# Side-chain edits at an antibody interface with a DUF424 protein

A lone histidine sits on a strand of the target, a DUF424 domain-containing protein, in a site rich in aromatic side chains and bordered by charged ones. The binder is an antibody Fv.

Target sequence: MQFACKIYKGEEILLAVCDKDLLGKKLKYNNFIFEIKESFYFDKFVDENEIKSLLKEATIINLVGNNIAKLAEKLKYIQKKDIIIIEGIAHVQIYKI

Starting heavy and light chains: VH: QVQLVQSGAEVKKPGASVKVSCKASGYTFTIPGISWVRQAPGQGLEWMGVIYFDGLTLYAQKLQGRVTMTTDTSTSTAYMELRSLRSDDTAVYYCARVRYPGLDVWGQGTTVTVSS VL: DIQMTQSPSSLSASVGDRVTITCRASEDISSRLSWYQQKPGKAPKLLIYAAKQLHTGVPSRFSGSGSGTDFTLTISSLQPEDFATYYCQQGYGTWTFGQGTKLEIK

The predicted pose of the binder on its target:
């Protein structure tokens, strides 16, 4: 299973991840369009082992996709209540504490 | 040091719109979210919504359809626009930085008065 | 929509007293609970995040406890500068504040 990801390093370490097939898709949410932008989510494709390593280092997690959300939940980084569903697609943004 | 500086007080008539600005300094503006919270005279805090770095916006249900939150990264500024103003929209409007599951840095507040 | 109910809505206390304020969520919010202090005419200040974590610069007489639905803010020895209104806030998805607790001198 491959994911698109991009890492933002500064005061915090933000890991942006989306399911590979979602790049560039547009979703309607509350009468607004949410675009899953390559410029935000994509620097490289990674597998599950790489995602596990990146999740350990990140301080902020931004996830879009049912596959990445399921993996993050399995790894205990998120709970179901952290997930917002937009047109059947999971979206998560949280600080790890 | 981290600061959020808001635009000045506004007086509006019912039916008008107001757009409040919130300029950030002292941190990487695009990493955390900016939330907006208002407080009517003598009342508690009311969460209005949030805009995150990826462009996702979430609004309080009662304000859905009347509020728009945006950012301009070139000026490190967040905006909140509230349309179709009513007298019960009279409040102090705060912007605040999302850091944890909380709001760690607050702007000084912007008083918006809606009167006929 | 997660409702937050604070208790009490107001209280009077003396300098040196131990003060406890409670906050109850309408559903399980795990530890995603923050506490704020607000003085008249001022923006709120973050005191506690993640239910128990003291924000930078906040005096150690403040502490938070709880998980799930029931949370407590404690001031171990009240100081003159602690007279204010206190709010809890849940941090899932769309956020909500409690109605506030006004802490007054005697």
């Amino acid at each position: 299973m491959q994911f698109a990801c991009k890492i933002y390093k500064g005061e915090e370490i933000l890991l942006a991840v989306c399911d590979k097939d979602l790049l560039g898709k547009k979703l309607k949410y509350n009468n607004f369009i949410f675009e899953i932008k390559e410029s935000f989510y994509f620097d490289k494709f990674v597998d599950e082992n790489e995602i596990k390593s990146l999740l350990k280092e990140a301080t902020i997690i931004n996830l879009v996709g049912n596959n990445i959300a399921k993996l993050a939940e399995k790894l205990k980084y998120i709970q179901k209540k952290d997930i917002i569903i937009i047109e059947g697609i999971a979206h998560v943004q949280i600080y790890k504490i | 040091q981290v600061q959020l500086v808001q635009s000045g007080a506004e007086v509006k008539k019912p039916g008008a719109s107001v757009k409040v600005s919130c300029k950030a300094s002292g941190y990487t503006f695009t990493i955390p979210g900016i939330s907006w919270v208002r407080q009517a005279p003598g009342q508690g805090l009311e969460w209005m919504g949030v805009i995150y770095f990826d462009g996702l916006t979430l609004y309080a249900q009662k304000l859905q359809g009347r509020v728009t939150m945006t950012t301009d990264t070139s000026t490190s500024t967040a905006y909140m626009e509230l349309r179709s103003l009513r007298s019960d929209d009279t409040a102090v409007y705060y912007c605040a930085r999302v850091r944890y599951p909380g709001l760690d840095v607050w702007g000084q507040g912007t008083t918006v008065t809606v009167s006929s | 929509d997660i409702q937050m109910t604070q208790s009490p809505s107001s209280l009077s206390a003396s300098v040196g007293d131990r003060v406890t304020i409670t906050c109850r969520a309408s559903e399980d919010i795990s530890s995603r609970l923050s506490w704020y202090q607000q003085k008249p005419g001022k923006a709120p200040k973050l005191l506690i995040y993640a239910a128990k974590q003291l924000h930078t610069g906040v005096p150690s007489r403040f502490s938070g406890s709880g998980s799930g639905t029931d949370f407590t803010l404690t001031i171990s020895s009240l100081q003159p500068e602690d007279f204010a209104t206190y709010y809890c806030q849940q941090g899932y998805g769309t956020w909500t504040f409690g109605q506030g607790t006004k802490l007054e001198i005697k």

All structures and outcomes here come from computational prediction, and real binding may differ. Numbering runs sequentially along each chain, without an antibody scheme. Each design is compared with the working design, the best one so far, and its edits are dropped unless stated otherwise.

## The light chain at Lys81 and Asp82

The first design combines light Glu27Tyr and light Arg32Tyr. Glu27 forms a salt bridge with target Lys81, while Arg32 pairs with target Asp82 and rests against Ile94. The combination is predicted to be severely damaging. The model cannot place the antibody reliably, perhaps because neutral rings cannot replace the charge pairs, though the edits are not separated.

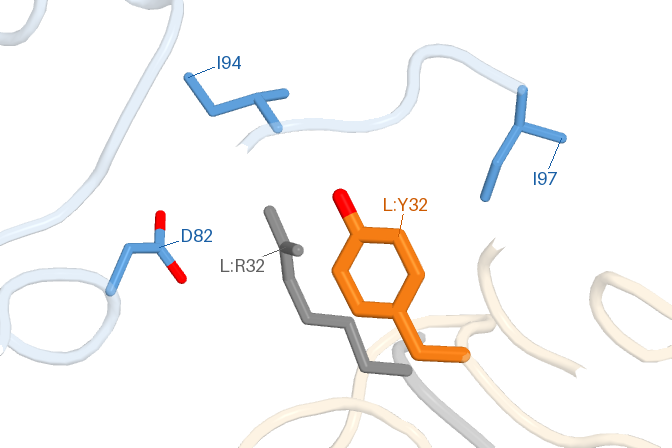
Light Arg32Tyr near target Asp82, Ile94 and Ile97, with the old side chain gray, the new one orange and target residues blue. Dashes in these pictures mark polar contacts in a single prediction; only those that persist from model to model count as bonds in the text.

Light Arg32Gly alone removes the side chain that reaches target Asp82 and Ile94. Predicted binding is weaker. Glycine makes no lasting contact, and although heavy Tyr100 now meets Ile94, contacts with target Glu11, Ile84 and Ile97 are lost elsewhere. The arginine probably helps to position the whole Fv.

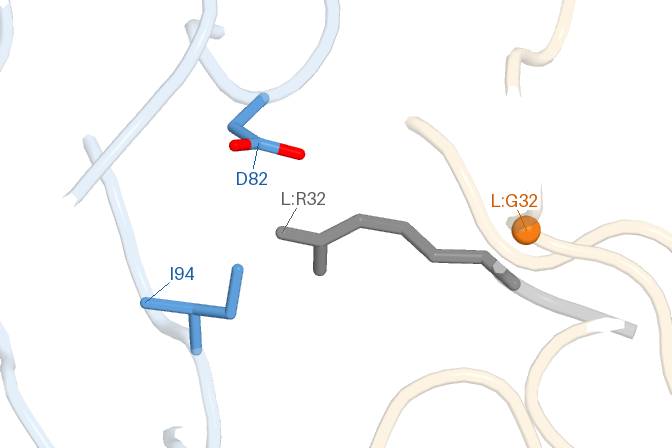
Light Arg32Gly with target Asp82 and Ile94.

## The aromatic patch around His91

Heavy Leu56Asn replaces a CDR-H2 leucine that lies against target Phe34 and His91. This design underperforms badly in silico. No dependable binding arrangement emerges, suggesting that a polar amide is a poor substitute for hydrocarbon against these rings.

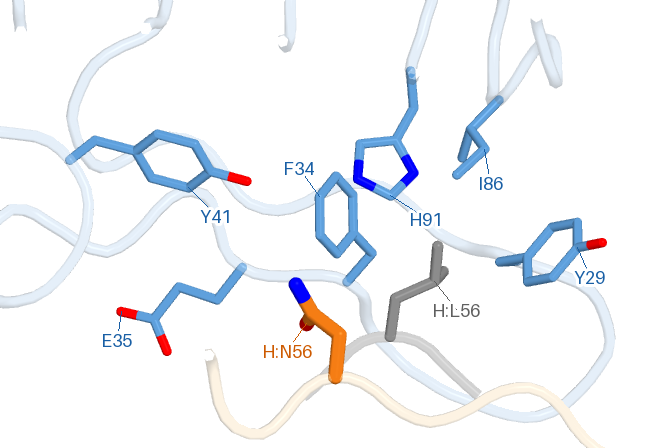
Heavy Leu56Asn among target Tyr29, Phe34, Ile86 and His91.

Heavy Asp54Gly comes with light Tyr92Arg. Asp54 touches target Phe34 and Phe40 and hydrogen-bonds to Tyr41, Asn62 and His91; Tyr92 bonds to target Gln79 and leans on Lys81 and Asp82. The pair is predicted to be tolerated, with no real change, and the working design stands. Gly54 only grazes the phenylalanines, but Arg92 forms a salt bridge with Asp82, and hydrogen bonds appear from the heavy Phe53 backbone to Asn62 and from heavy Gln64 to target Asn30. Gains may offset losses.

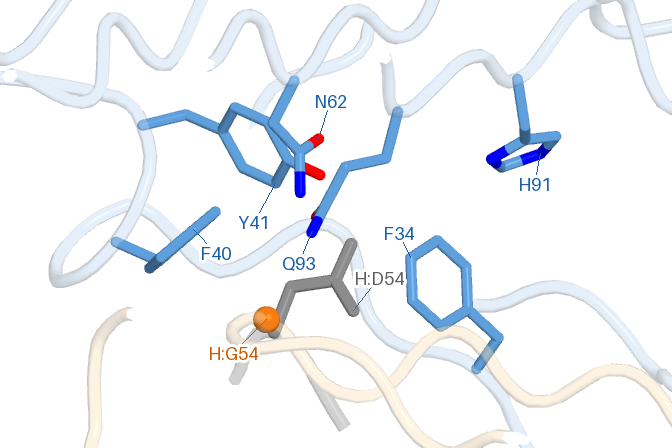
Heavy Asp54Gly with target Phe34, Phe40, Tyr41, Asn62 and His91.

## The first and third hypervariable loops

Heavy Gly33Asp and light Ser30Asp change a glycine with no stable contact and a serine that only brushes target Gln79. The result is a better predicted binder and becomes the working design. Asp33 hydrogen-bonds to target Gln93 and Tyr95, and Asp30 to Gln79. Heavy Phe53 trades target Tyr8 for Leu14, and heavy Leu56 gains Ile86. Both carboxylates plausibly satisfy available hydrogen-bond donors, but their shares are unknown.

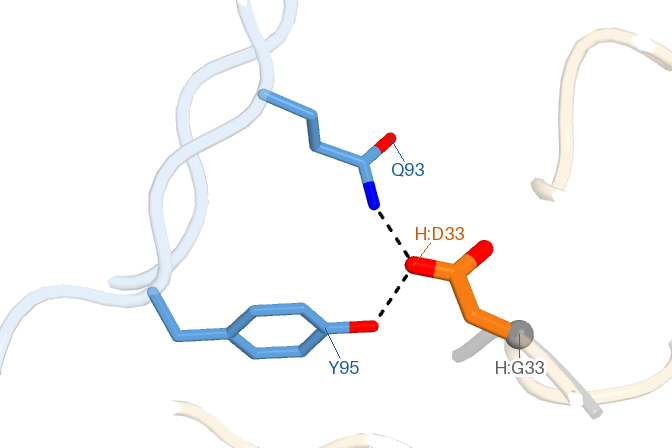
Heavy Gly33Asp with target Gln93 and Tyr95.

In CDR-H3, heavy Arg97Asn alters a salt-bridge partner of target Glu11. The edit is predicted to be harmful. Asn97 has no persistent contact, probably lacking both the reach and the charge for this acidic loop, and a new contact between heavy Tyr52 and target His91 does not compensate.

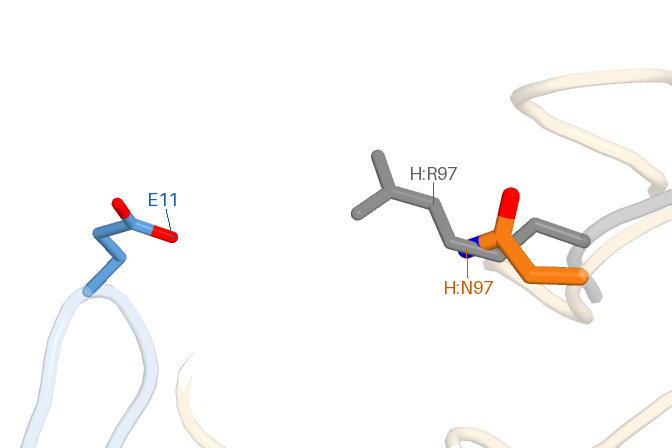
Heavy Arg97Asn with target Glu11.

## CDR-H2 along Tyr29 and Phe32

Heavy Leu56Tyr is paired with heavy Leu58Glu. Leu56 now nestles among target Tyr29, Phe34, Ile86 and His91, while Leu58 covers Tyr29 and Ile84. Predicted binding is far weaker. The antibody's placement becomes uncertain; crowding at 56 or a charge on nonpolar surface at 58 could each be responsible.

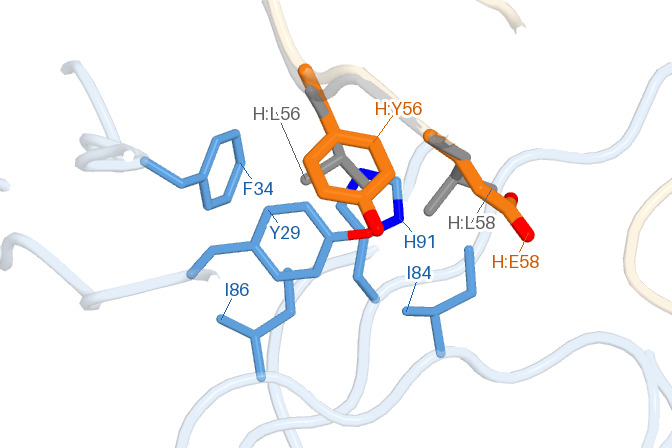
Heavy Leu56Tyr and Leu58Glu laid onto the earlier design's pose, near target Tyr29, Phe34, Ile84, Ile86 and His91.

Heavy Leu58Phe enlarges the residue on target Tyr29 and Ile84, and light Asp30Arg reverses the charge of the residue bonded to Gln79. Together they make a much poorer predicted binder. Phe58 keeps the leucine's partners and heavy Pro101 touches target Ile97, but Arg30 scarcely reaches Gln79. The lost bond and a positive charge near target Lys81 may matter, as may the ring's bulk.

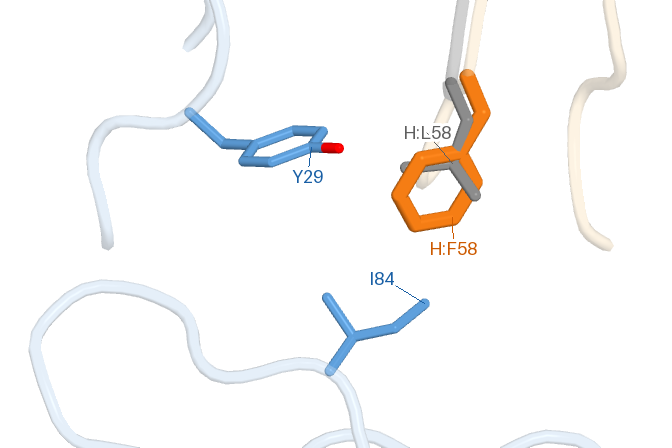
Heavy Leu58Phe with target Tyr29 and Ile84.

Heavy Thr57Pro replaces a threonine in marginal contact with target Tyr29. It is predicted to be advantageous and joins the working design. Pro57 settles against target Phe32, as does heavy Leu56, and heavy Tyr52 gains His91. Proline offers a nonpolar face to the aromatic ring and may also stiffen the loop in a suitable shape.

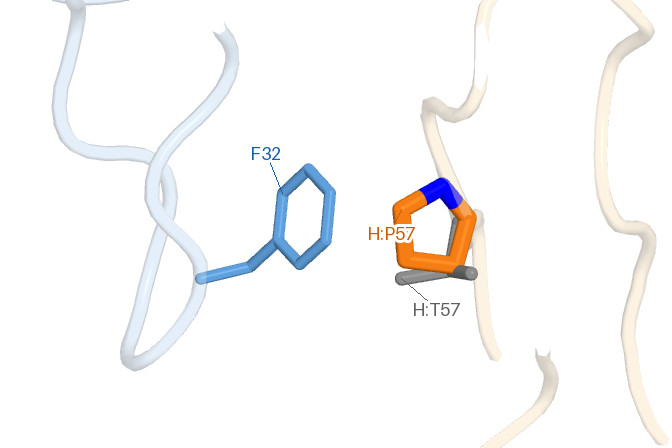
Heavy Thr57Pro with target Phe32.

Heavy Asp54Asn neutralizes the residue bonded to target Tyr41, Asn62 and His91, while light Tyr92Ser shortens the one on Gln79 and Lys81. This design underperforms in silico. Asn54 loses the Asn62 bond, Ser92 hardly meets Lys81, and heavy Leu56 and Leu58 slip off target Phe32 and Tyr29, respectively. Since glycine at 54 is tolerated alongside light Arg92, the loss cannot simply be assigned to removing the aspartate.

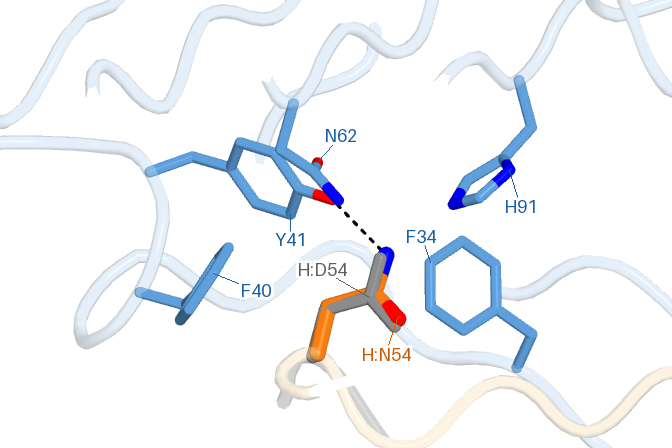
Heavy Asp54Asn with target Phe34, Phe40, Tyr41, Asn62 and His91.

Heavy Leu58Tyr, on target Tyr29 and Ile84, accompanies heavy Tyr100Leu, at a position that just skims target Tyr95. The pair is predicted to be very harmful. Both new residues keep their predecessors' contacts, and only the contact of heavy Leu56 with target Phe32 disappears, so the contacts do little to explain so large a drop.

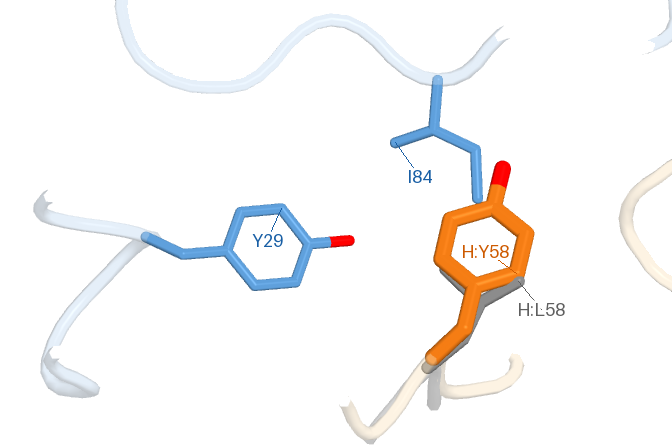
Heavy Leu58Tyr with target Tyr29 and Ile84.

## CDR-L3 and the strand around Gln93

Light Tyr92Asp on its own exchanges the ring that bonds to target Gln79 and rests on Lys81. Predicted binding weakens. Asp92 forms a salt bridge with Lys81, but the Gln79 bond is gone and light Arg32 now sits near that lysine's like charge. The new pair apparently fails to repay these costs.

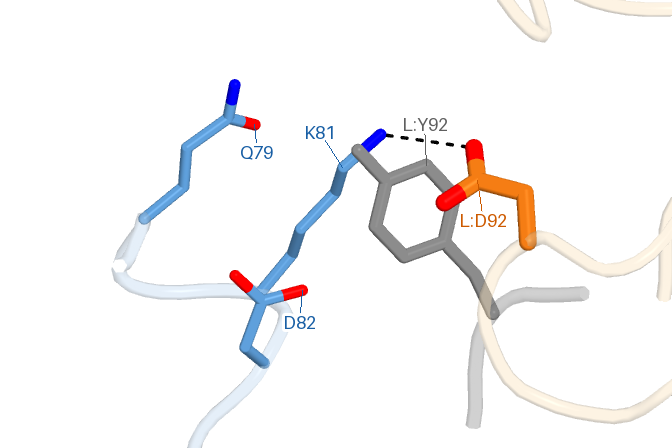
Light Tyr92Asp with target Gln79, Lys81 and Asp82.

Heavy Tyr52Asn shrinks a side chain lying across target His91 and Gln93. The design is a poorer predicted binder. Asn52 makes only faint contact with either, suggesting that the tyrosine's broad face is what fills this space.

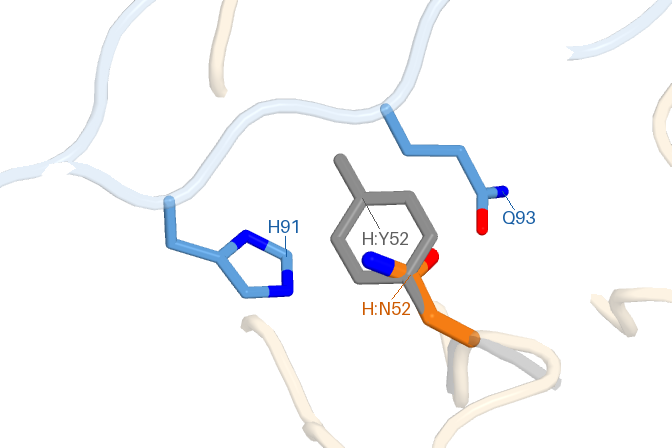
Heavy Tyr52Asn with target His91 and Gln93.

Heavy Gly55Tyr and light Tyr92Trp add bulk to a glycine that grazes target Phe32 and to the tyrosine on Gln79 and Lys81. They are predicted to be highly damaging. The model finds no trustworthy docked arrangement. The CDR-H2 turn may need glycine's flexibility or small size, though the tryptophan could also interfere.

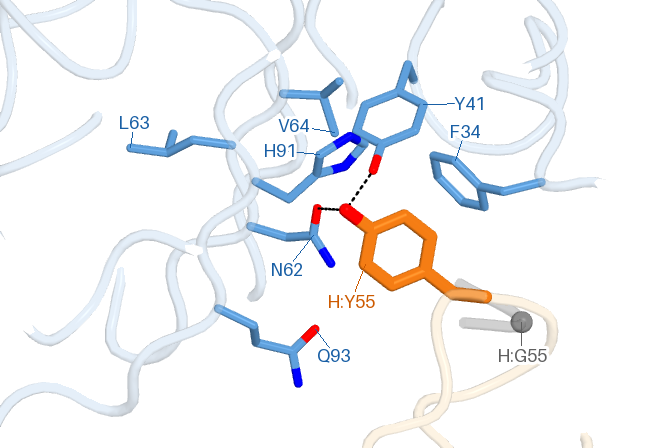
Heavy Gly55Tyr near target Phe34, Tyr41, Asn62, His91 and Gln93.

## CDR-H3 and the loop at Glu11 and Glu12

Heavy Thr28Asp changes a residue hydrogen-bonded to the backbone of target Glu11, and heavy Arg99Trp changes the salt-bridge partner of Glu12. Predicted binding is weaker with this pair. Asp28 loses its hold and Trp99 is left at the fringe of Glu12; heavy Tyr100 gains target Ile94 while heavy Leu56 loses Phe32. Both edits make the binder less positive beside an acidic loop, a likely cost.

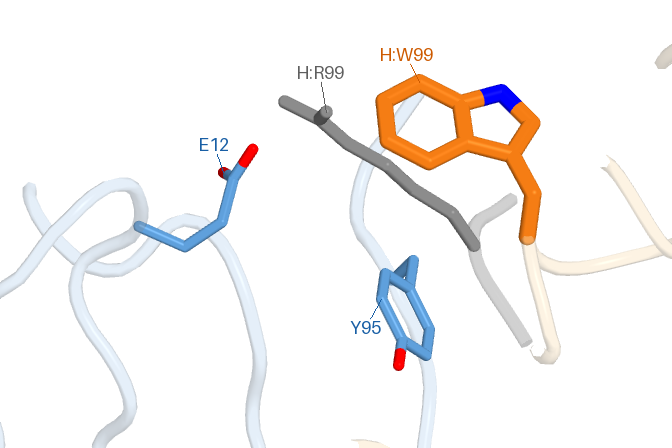
Heavy Arg99Trp with target Glu12 and Tyr95.

Light Tyr92Asp returns, again displacing the tyrosine on target Gln79 and Lys81, now with heavy Pro101Asn, where proline lightly touches target Ile97. This combination outperforms the working design in silico and replaces it. Asp92 pairs with Lys81 despite lying near target Asp82, and light Arg32 again approaches Lys81. Asn101 merely brushes target Tyr95, but heavy Arg99 gains a salt bridge to Glu11. Because Tyr92Asp alone is unfavorable, the benefit appears to depend on Pro101Asn, perhaps through a freer CDR-H3.

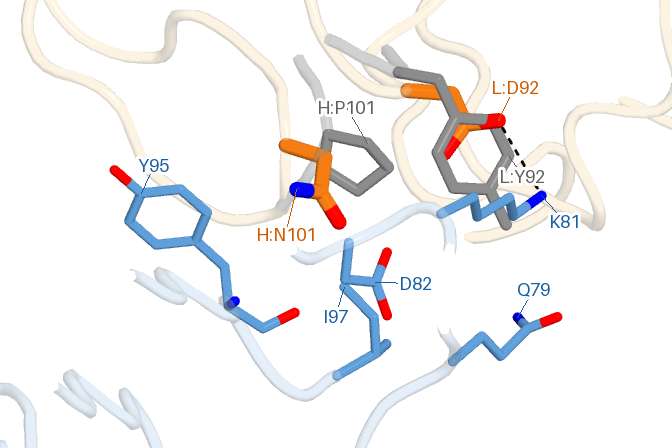
Light Tyr92Asp and heavy Pro101Asn with target Gln79, Lys81, Asp82, Tyr95 and Ile97.

Heavy Phe53Met alters a residue now against target Tyr8 and Phe40, and heavy Tyr100Arg one now against Ile97. The edits are predicted to be helpful, and both are kept. Met53 fits against target Leu14 and Phe40, Arg100 forms a salt bridge with Glu12, and heavy Asp54 presses closer to Tyr41. Light Asp92 packs less against Lys81 but keeps its salt bridge. A flexible nonpolar chain and added positive charge are both plausible contributors.

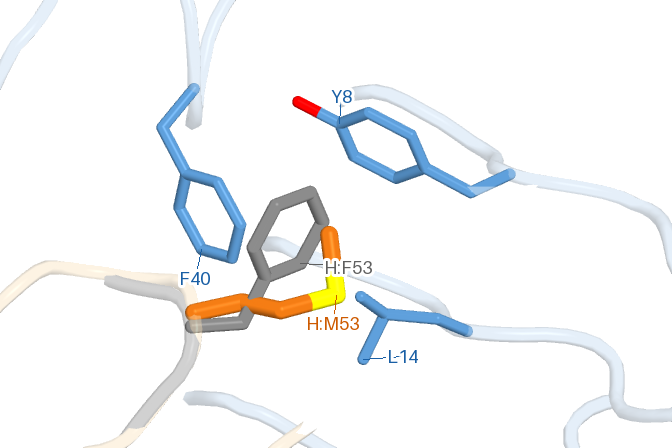
Heavy Phe53Met with target Tyr8, Leu14 and Phe40.

## The assembled interface

This last design is the best overall, a far better predicted binder than the start, with a confidently modelled interface. It carries heavy Gly33Asp, Phe53Met, Thr57Pro, Tyr100Arg and Pro101Asn, plus light Ser30Asp and Tyr92Asp.

Final chains: VH: QVQLVQSGAEVKKPGASVKVSCKASGYTFTIPDISWVRQAPGQGLEWMGVIYMDGLPLYAQKLQGRVTMTTDTSTSTAYMELRSLRSDDTAVYYCARVRRNGLDVWGQGTTVTVSS VL: DIQMTQSPSSLSASVGDRVTITCRASEDIDSRLSWYQQKPGKAPKLLIYAAKQLHTGVPSRFSGSGSGTDFTLTISSLQPEDFATYYCQQGDGTWTFGQGTKLEIK

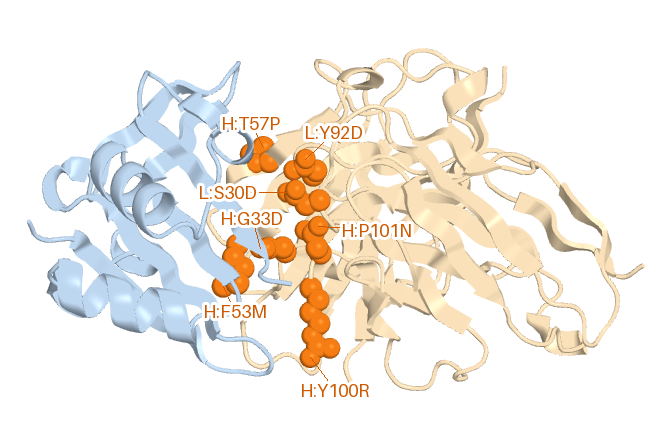
The final complex, with the target pale blue, the binder pale orange and side chains that differ from the start as orange spheres.

On the target's aromatic patch, the predictions favor nonpolar packing: heavy Leu56 among Tyr29, Phe34, Ile86 and His91, heavy Pro57 on Phe32, and heavy Tyr52 across His91 and Gln93. Heavy Met53 suits Leu14 and Phe40, and heavy Asp33 bonds to Gln93 and Tyr95, though each is tested only in a pair. Heavy Asp54 is well connected but not shown to be essential.

At the edges, the predictions favor complementary charges: arginines at heavy 97, 99 and 100 for target Glu11 and Glu12, light Arg32 for Asp82, and light Asp30 for Gln79 and Lys81. Light Asp92 appears in a favored design only alongside heavy Asn101.

The predictions argue against a small polar residue at heavy 52 or 56 and against losing heavy Arg97 or light Arg32. Bulky rings at heavy 55, 56 or 58 and glutamate at heavy 58 also warrant caution, although those results all come from paired edits.